A single tryptophan, in a loop beside a cluster of phenylalanines, marks the site addressed here on the damage-inducible protein DinB from Cyanophyceae. The binder is a 64-residue minibinder, and each variant is built on the best design so far, called the working design. All structures and outcomes are computational predictions, untested by experiment.

Target sequence: MKIAERYIVLASHNQRMNARLFRLVSSLDVASQTEDKGAFFGSILGTLNHIIFGNHFLLTRVRALINRPSPLDAIPPQWDFQPDKQYGASVAELATICADIDQAVCEFVSTLDERDLGKETDDAIPLWALLDQLFQHQTHHRGQATTLLSQCGVDYPSFADVIGTLQGESAPF

Starting binder sequence: MKSNEEYIEEAFKLIEEFEKDGINSREDKKEFSKEFFKIINESNLGEKGSLSELMYAFSQFGLL

Structure prediction before any mutation:
Amino acid sequence: MKIAERYIVLASHNQRMNARLFRLVSSLDVASQTEDKGAFFGSILGTLNHIIFGNHFLLTRVRALINRPSPLDAIPPQWDFQPDKQYGASVAELATICADIDQAVCEFVSTLDERDLGKETDDAIPLWALLDQLFQHQTHHRGQATTLLSQCGVDYPSFADVIGTLQGESAPF
Amino acid sequence: MKSNEEYIEEAFKLIEEFEKDGINSREDKKEFSKEFFKIINESNLGEKGSLSELMYAFSQFGLL
């Protein structure tokens, strides 16, 4: 089994779960999306913005490490990183940004081989560790967001079924 | 223009300064994170350089 195939499944799962999260959040009114509920990044909207921050910050390192043209080049470059930066004022704006990033990541991981996964930063961090952090960071903050959805009375299916992604399941949106 | 080593030193000094005063609230974490990322943004550490040790130290107190 090639380890690179694992990341194809993880990127597809991440894409599906982000799409699901944004659809569920879109069903709430703006007040519920923006209310500070005491979460680590305050609100649902704040948590979604932070997920996008983590993508931009980690993917900047990934692009520098790979140092070649790639599907990640479709993502507009970002400067002036701040963990609480607002990338958009609405869930719809953030959904578009996140979907574009997630698609680029899916395309990118499909180009990787085993040697790519072992490439290291100047401080000996391999590409596979940057990818694991990219997906783990989002999984963590999606967990925070779904907890806030529960507090709003939203019923939602599982976000933890990576086996379903491996079996080729897809949700409509 | 500062070297990567000078930016790393500046960032660890910032961590020491905030640790000395205590990072005890969400507001403290926000202020610390803002100042830390000013250093990162002025440098090229987000793309290159020895960032891992610095990010590990930041993660103990900052917003991540």

The first variant is G46->V + L51->I, both in the loop between binder helices 2 and 3. G46 only grazes target T60 and R61, while L51 rests on target F57 and R61 and makes a backbone hydrogen bond to target D123. With these changes, the binder is predicted to hold the target far more firmly, and it becomes the working design. V46 lies against target F57, T60 and F81, and I51 keeps the leucine's contacts except F57. Elsewhere, binder R26 trades target F40 for a salt bridge to target D36, and the binder's tail gains target P83 and H50. The valine plausibly covers exposed hydrophobic surface and steadies the loop, although neither change is tested alone.

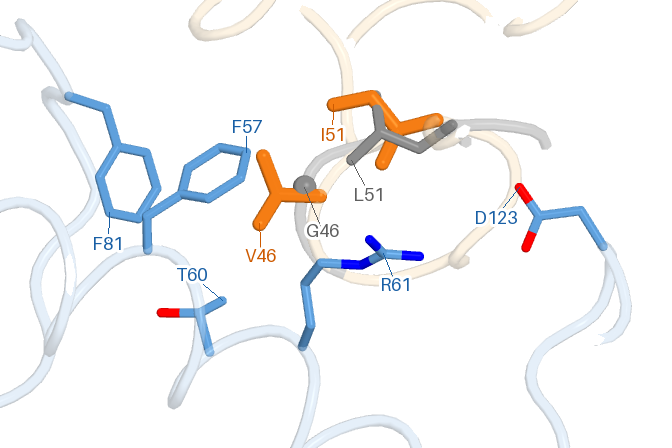
G46->V + L51->I beside target F57, T60, R61, F81 and D123, with old side chains in gray, new ones in orange and target residues in blue. These views use one predicted model apiece and draw its polar contacts as dashes; the discussion ignores those that don't recur across predictions.

V46->L + L64->G enlarges the valine on target F57, T60 and F81 and trims the terminal leucine, whose backbone bonds to target H50 and H141. Predicted binding is worse than that of the working design. L46 adds target R61 as binder I51 loses it, and G64 adds a backbone bond to target H137. Crowding in the loop or a more flexible terminus may outweigh these additions.

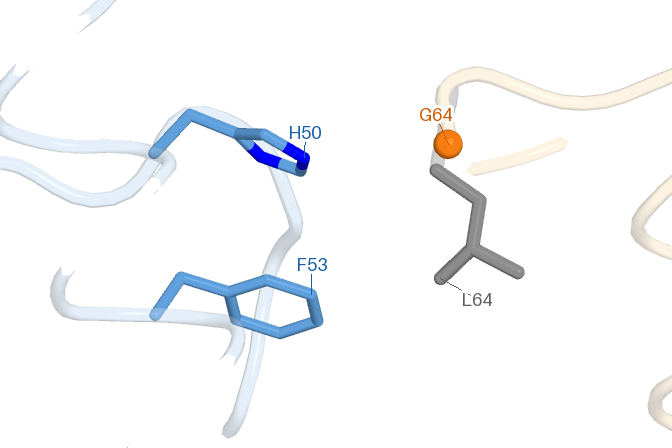
L64->G near target H50 and F53.

V46->Q + E47->N alters the same valine and its neighbor, which lies against target T60 and A64. Engineered into the working design, the pair greatly loosens modelled binding. Q46 still meets target F57 and F81 but leaves T60, N47 hardly reaches the target, and binder L64 loses both histidine bonds. A polar amide is probably a poor cover for two phenyl rings, though the shorter residue at 47 may share the cost.

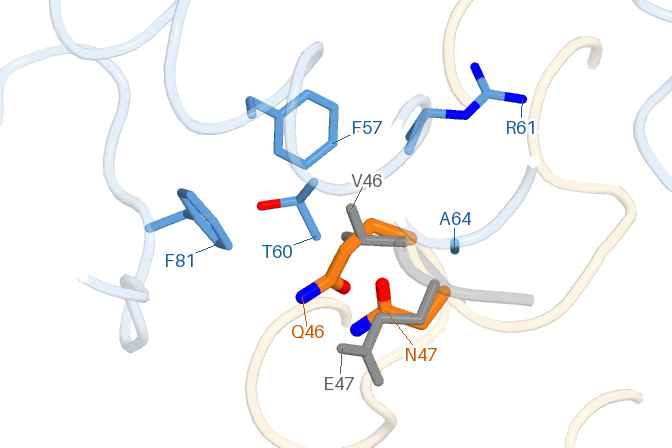
V46->Q + E47->N with target F57, T60, R61, A64 and F81.

F37->W + L63->F enlarges two hydrophobic residues. F37, in helix 2, sits among target F53, F57, F81 and P83, and L63, in the tail, touches target F40, F41 and P83. With both installed, the design is expected to prove an inferior binder. W37 keeps the same partners, but F63 retains only target F40, and the salt bridge from binder R26 disappears. The rigid ring at 63 may fit less well than leucine, and a cost from the tryptophan cannot be excluded.

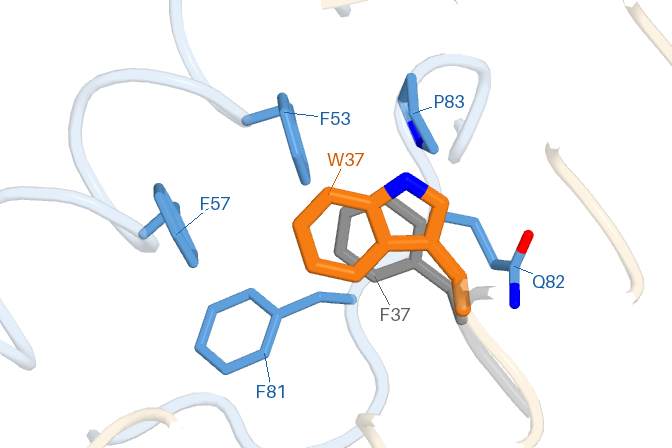
F37->W among target F53, F57, F81, Q82 and P83.

S33->V + L63->G replaces a helix 2 serine that skims target Q82 and P83, and removes the side chain lying on target F40, F41 and P83. This variant is predicted to bind far less tightly than the working design. It cannot be placed reliably on the target, so its contacts are unknown. Loss of the tail's hydrophobic anchor is a likely cause, but a branched valine could also strain the helix.

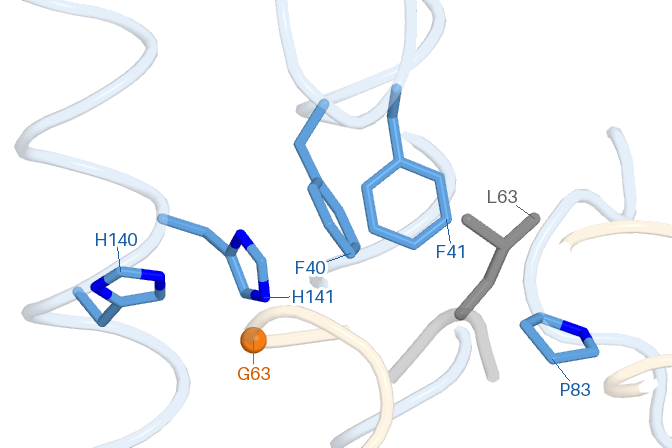
L63->G, overlaid on the earlier design's pose, near target F40, F41, P83, H140 and H141.

R26->L + S52->L exchanges two polar residues. R26 pairs with target D36, and S52, at the start of helix 3, hydrogen-bonds to target R61 and D123 and touches target I125. The substitutions reduce computed affinity. L26 only brushes target F40, while L52 keeps its backbone bond and leans on target D123 and I125. Leucine can supply neither the salt bridge nor the hydroxyl's bonds, which probably accounts for the decline.

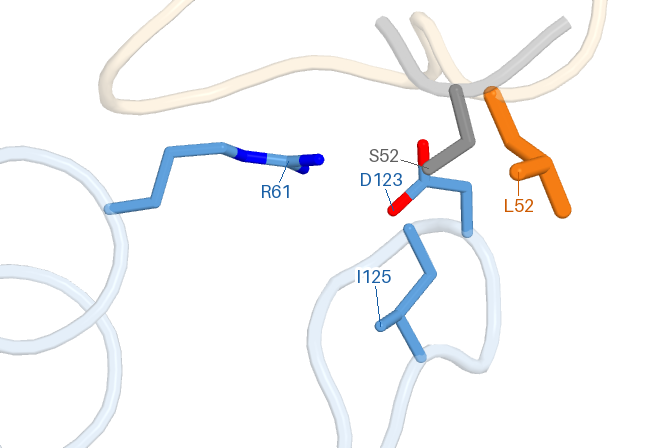
S52->L beside target R61, D123 and I125.

S52->W + M55->F places rings at that serine by target D123 and at the helix 3 methionine resting on target F57. With them, the modelled binder holds the target less firmly. W52 keeps the backbone bond and target I125 but lacks the serine's side-chain bonds. F55 still meets target F57, yet binder F37 no longer does, which suggests that the two binder rings compete for space.

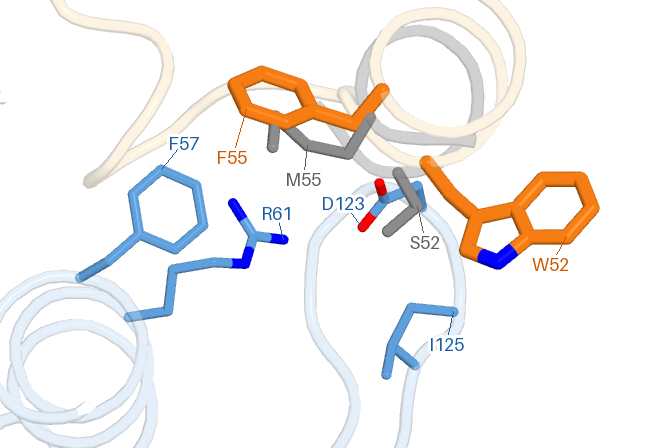
S52->W + M55->F with target F57, R61, D123 and I125.

K34->R + I51->L changes a helix 2 lysine whose backbone bonds to target Q82, and the isoleucine at target R61 and D123. Predicted binding is on par with that of the working design, which is retained. R34 adds contact with target Q82 and a salt bridge to target D84, and L51 keeps the isoleucine's partners. Contacts lost at binder S52, L63 and L64 may offset the new ion pair.

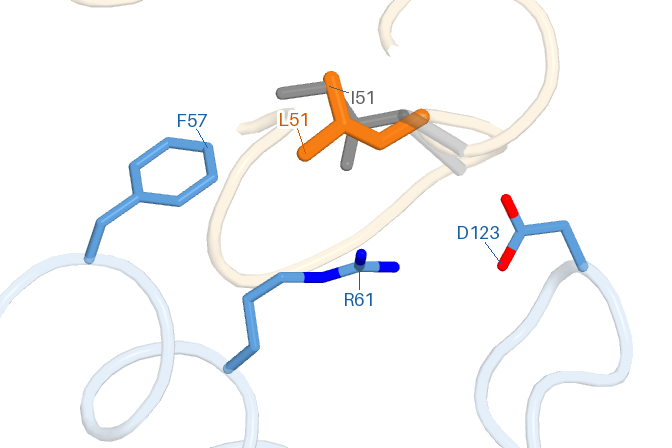
I51->L near target F57, R61 and D123.

E47->H + K48->R alters the loop glutamate on target T60 and A64 and a lysine that scarcely reaches target D122. Introduced into the working design, these changes are predicted to loosen binding. H47 keeps target T60 and exchanges A64 for W79, whereas R48 finds no lasting partner. Binder L63 also slips off target F41 and P83, a distant loss that may matter but is not explained by the local contacts.

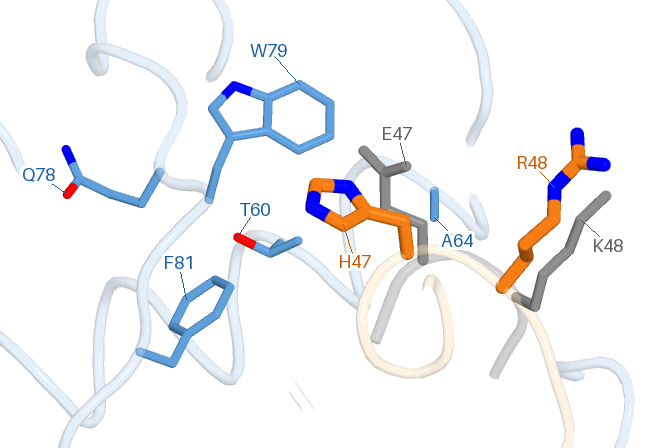
E47->H + K48->R with target T60, A64, Q78, W79 and F81.

V46->A + S50->A shortens the valine on target F57, T60 and F81 and replaces a loop serine at the edge of target D123. With both alanines installed, the design is expected to be an equivalent binder, and it is not carried forward. A46 loses target T60 but keeps both rings, the backbone at binder 45 and 46 bonds to target R61, and A50 settles against target D123. A small nonpolar residue therefore seems adequate at 46, at least alongside these gains.

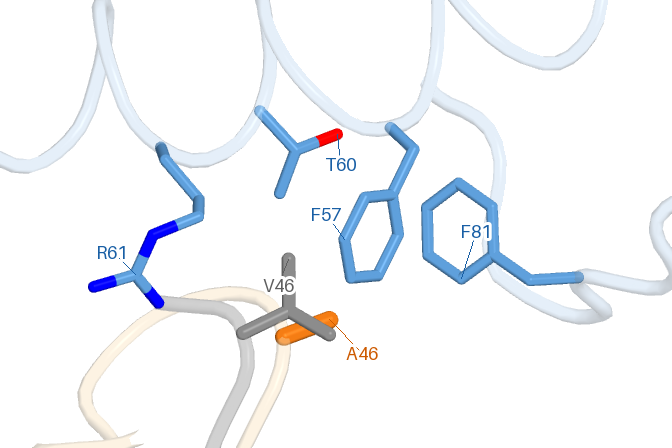
V46->A beside target F57, T60, R61 and F81.

F37->G + S50->A repeats the alanine near target D123 and removes the ring seated among target F53, F57, F81 and P83. In the predictions, this variant binds far less tightly than the working design. G37 has only fleeting contact with target F81, as A50 has with target D123, and binder F36 and M55 move onto F81. Since A50 is tolerated in the preceding variant, the glycine is the likely cause, emptying the aromatic cluster and perhaps weakening helix 2.

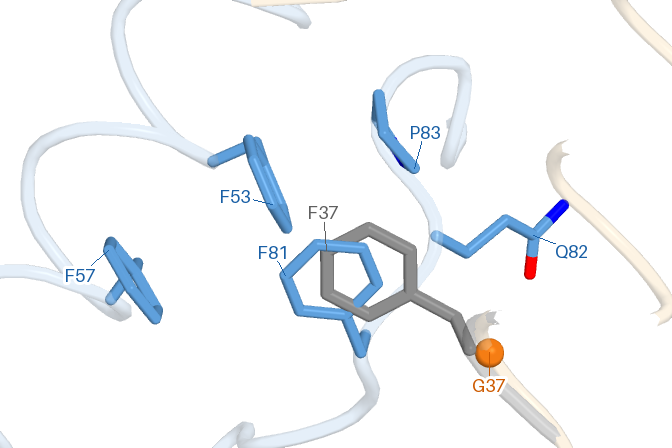
F37->G among target F53, F57, F81, Q82 and P83.

K34->H + S43->G changes the lysine whose backbone bonds to target Q82 and a serine at the end of helix 2 with no persistent target contact. The substitutions enhance predicted affinity, and the variant becomes the working design. H34 keeps the backbone bond and also lies against target Q82. G43 stays off the target, but the backbone of binder V46 now bonds to target R61, which binder S52 releases. The histidine may fit its neighbor well, or the glycine may let the adjoining loop relax; the two effects are not separated.

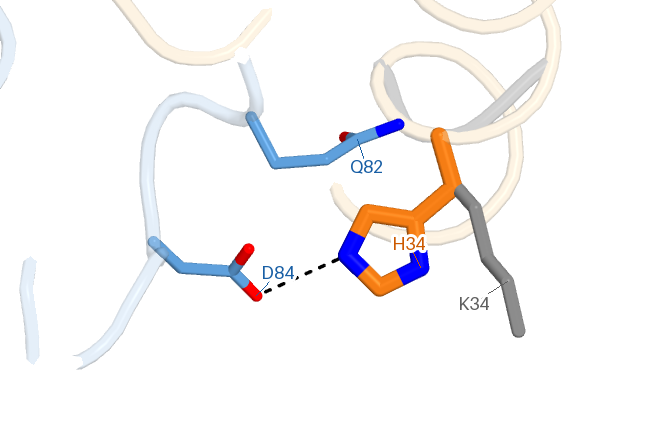
K34->H near target Q82 and D84.

K30->P + L64->F replaces a helix 2 lysine without a regular target partner and the terminal leucine, now bonded through its backbone to target H50. With these changes, the binder is predicted to hold the target less firmly. P30 likewise has no partner, and F64 reaches target F53 but gives up H50. Binder L63 leaves target F40, and the loop's backbone bonds to target R61 vanish. Proline may distort the helix, and the ring may pull the tail out of position.

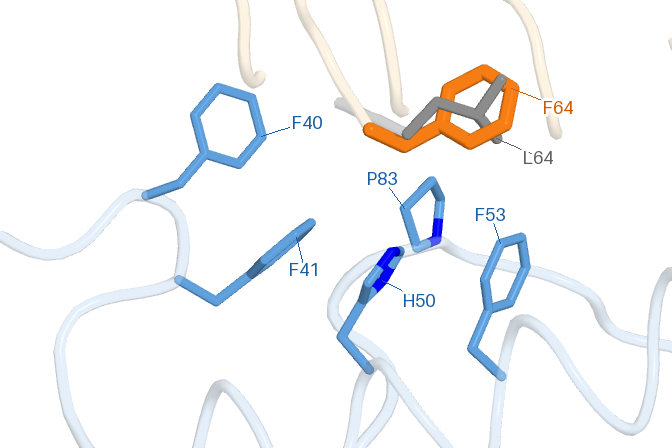
L64->F with target F40, F41, H50, F53 and P83.

H34->R + I51->L exchanges the histidine on target Q82 and the isoleucine at target R61 and D123. Computed binding is worse than that of the working design. R34 again forms a salt bridge to target D84, and L51 adds target F57, but binder V46 and G49 lose their bonds to target R61 and binder L63 loses target P83. The same pair of residues merely matches the earlier working design, so this salt bridge appears to offer little net benefit.

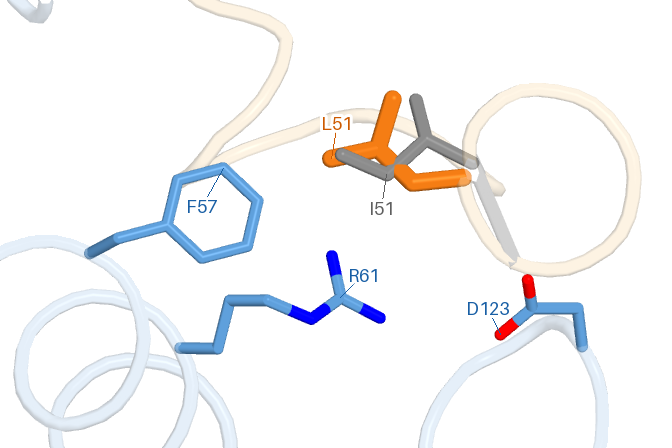
I51->L beside target F57, R61 and D123.

N44->L + L63->V changes a loop asparagine that grazes target W79 and shortens the leucine on target F40, F41 and P83. Built into the working design, the pair loosens modelled binding. L44 makes no sustained contact, V63 keeps both phenylalanines but misses P83, and binder G49 loses its bond to target R61. Valine may be too short to span the patch, while L44 adds hydrophobic surface that the target does not cover.

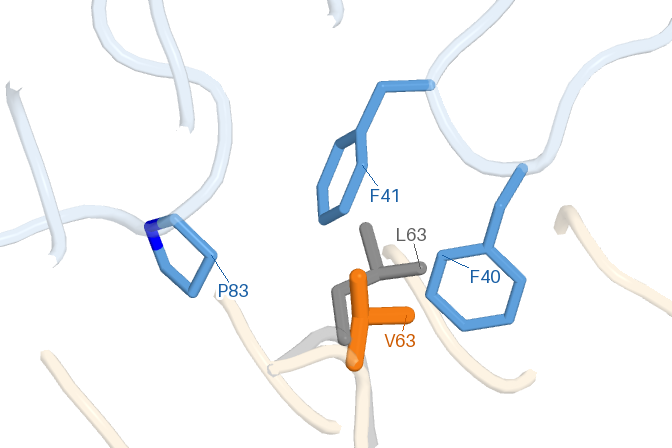
L63->V near target F40, F41 and P83.

S33->R + N41->L alters two helix 2 residues. S33 lies at the fringe of target Q82 and P83, and N41 rests on target D80 and F81 while hydrogen-bonding to the F81 backbone. With both installed, the design is expected to be a far inferior binder. R33 touches target P83, L41 keeps its neighbors without the hydrogen bond, and binder L63 leaves target F40 and F41. The asparagine probably positions the helix, and the long arginine may displace the tail.

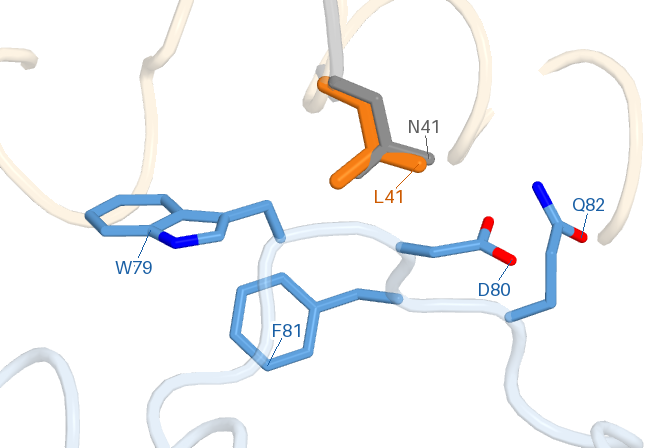
N41->L with target W79, D80, F81 and Q82.

I51->Q + S52->L changes adjacent residues whose backbones bond to target D123. I51 also lies on target R61, while S52 touches target I125 and offers its hydroxyl to D123. This variant is predicted to bind far less tightly than the working design. Both new residues keep only their backbone bonds, and binder S50 loses target D123. Those bonds alone seem insufficient without well-fitted side chains around them.

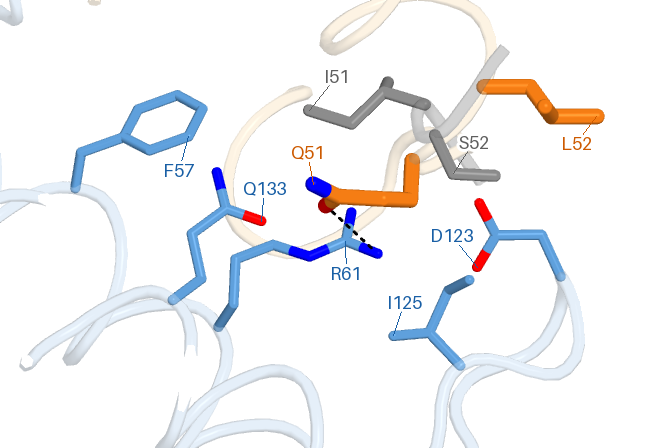
I51->Q + S52->L among target F57, R61, D123, I125 and Q133.

The best design overall carries K34->H + S43->G + G46->V + L51->I. It is predicted to bind far better than the starting binder, and its interface is modelled with confidence.

Final binder sequence: MKSNEEYIEEAFKLIEEFEKDGINSREDKKEFSHEFFKIINEGNLVEKGSISELMYAFSQFGLL

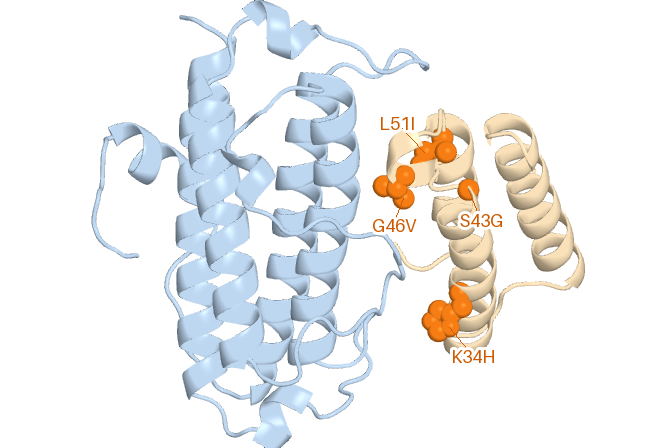
The final complex, with the target in pale blue, the binder in pale orange and side chains that differ from the start as orange spheres.

For this target, the predictions favor closely fitted nonpolar cover over two aromatic patches. Around target F53, F57 and F81, the binder is best served by phenylalanine at 37, a small residue such as valine or alanine at 46, and methionine at 55. Across target F40, F41 and P83, leucine at binder 63 is preferred. The favored polar framework includes binder N41 bonded to the target F81 backbone, binder S52 bonded to target D123, and binder R26 paired with target D36. The best design also sets H34 against target Q82 and I51 against target R61, with loop and tail backbones bonded to target R61 and H50 respectively.

Because the changes come in pairs, each positional preference is an inference. Within that limit, the predictions disfavor glycine or larger rings at binder 37 and 63, a long or polar side chain at 46, bulky hydrophobic residues at 41 and 52, and proline within helix 2. They also give little reward for a new contact that displaces the loop or tail from existing ones.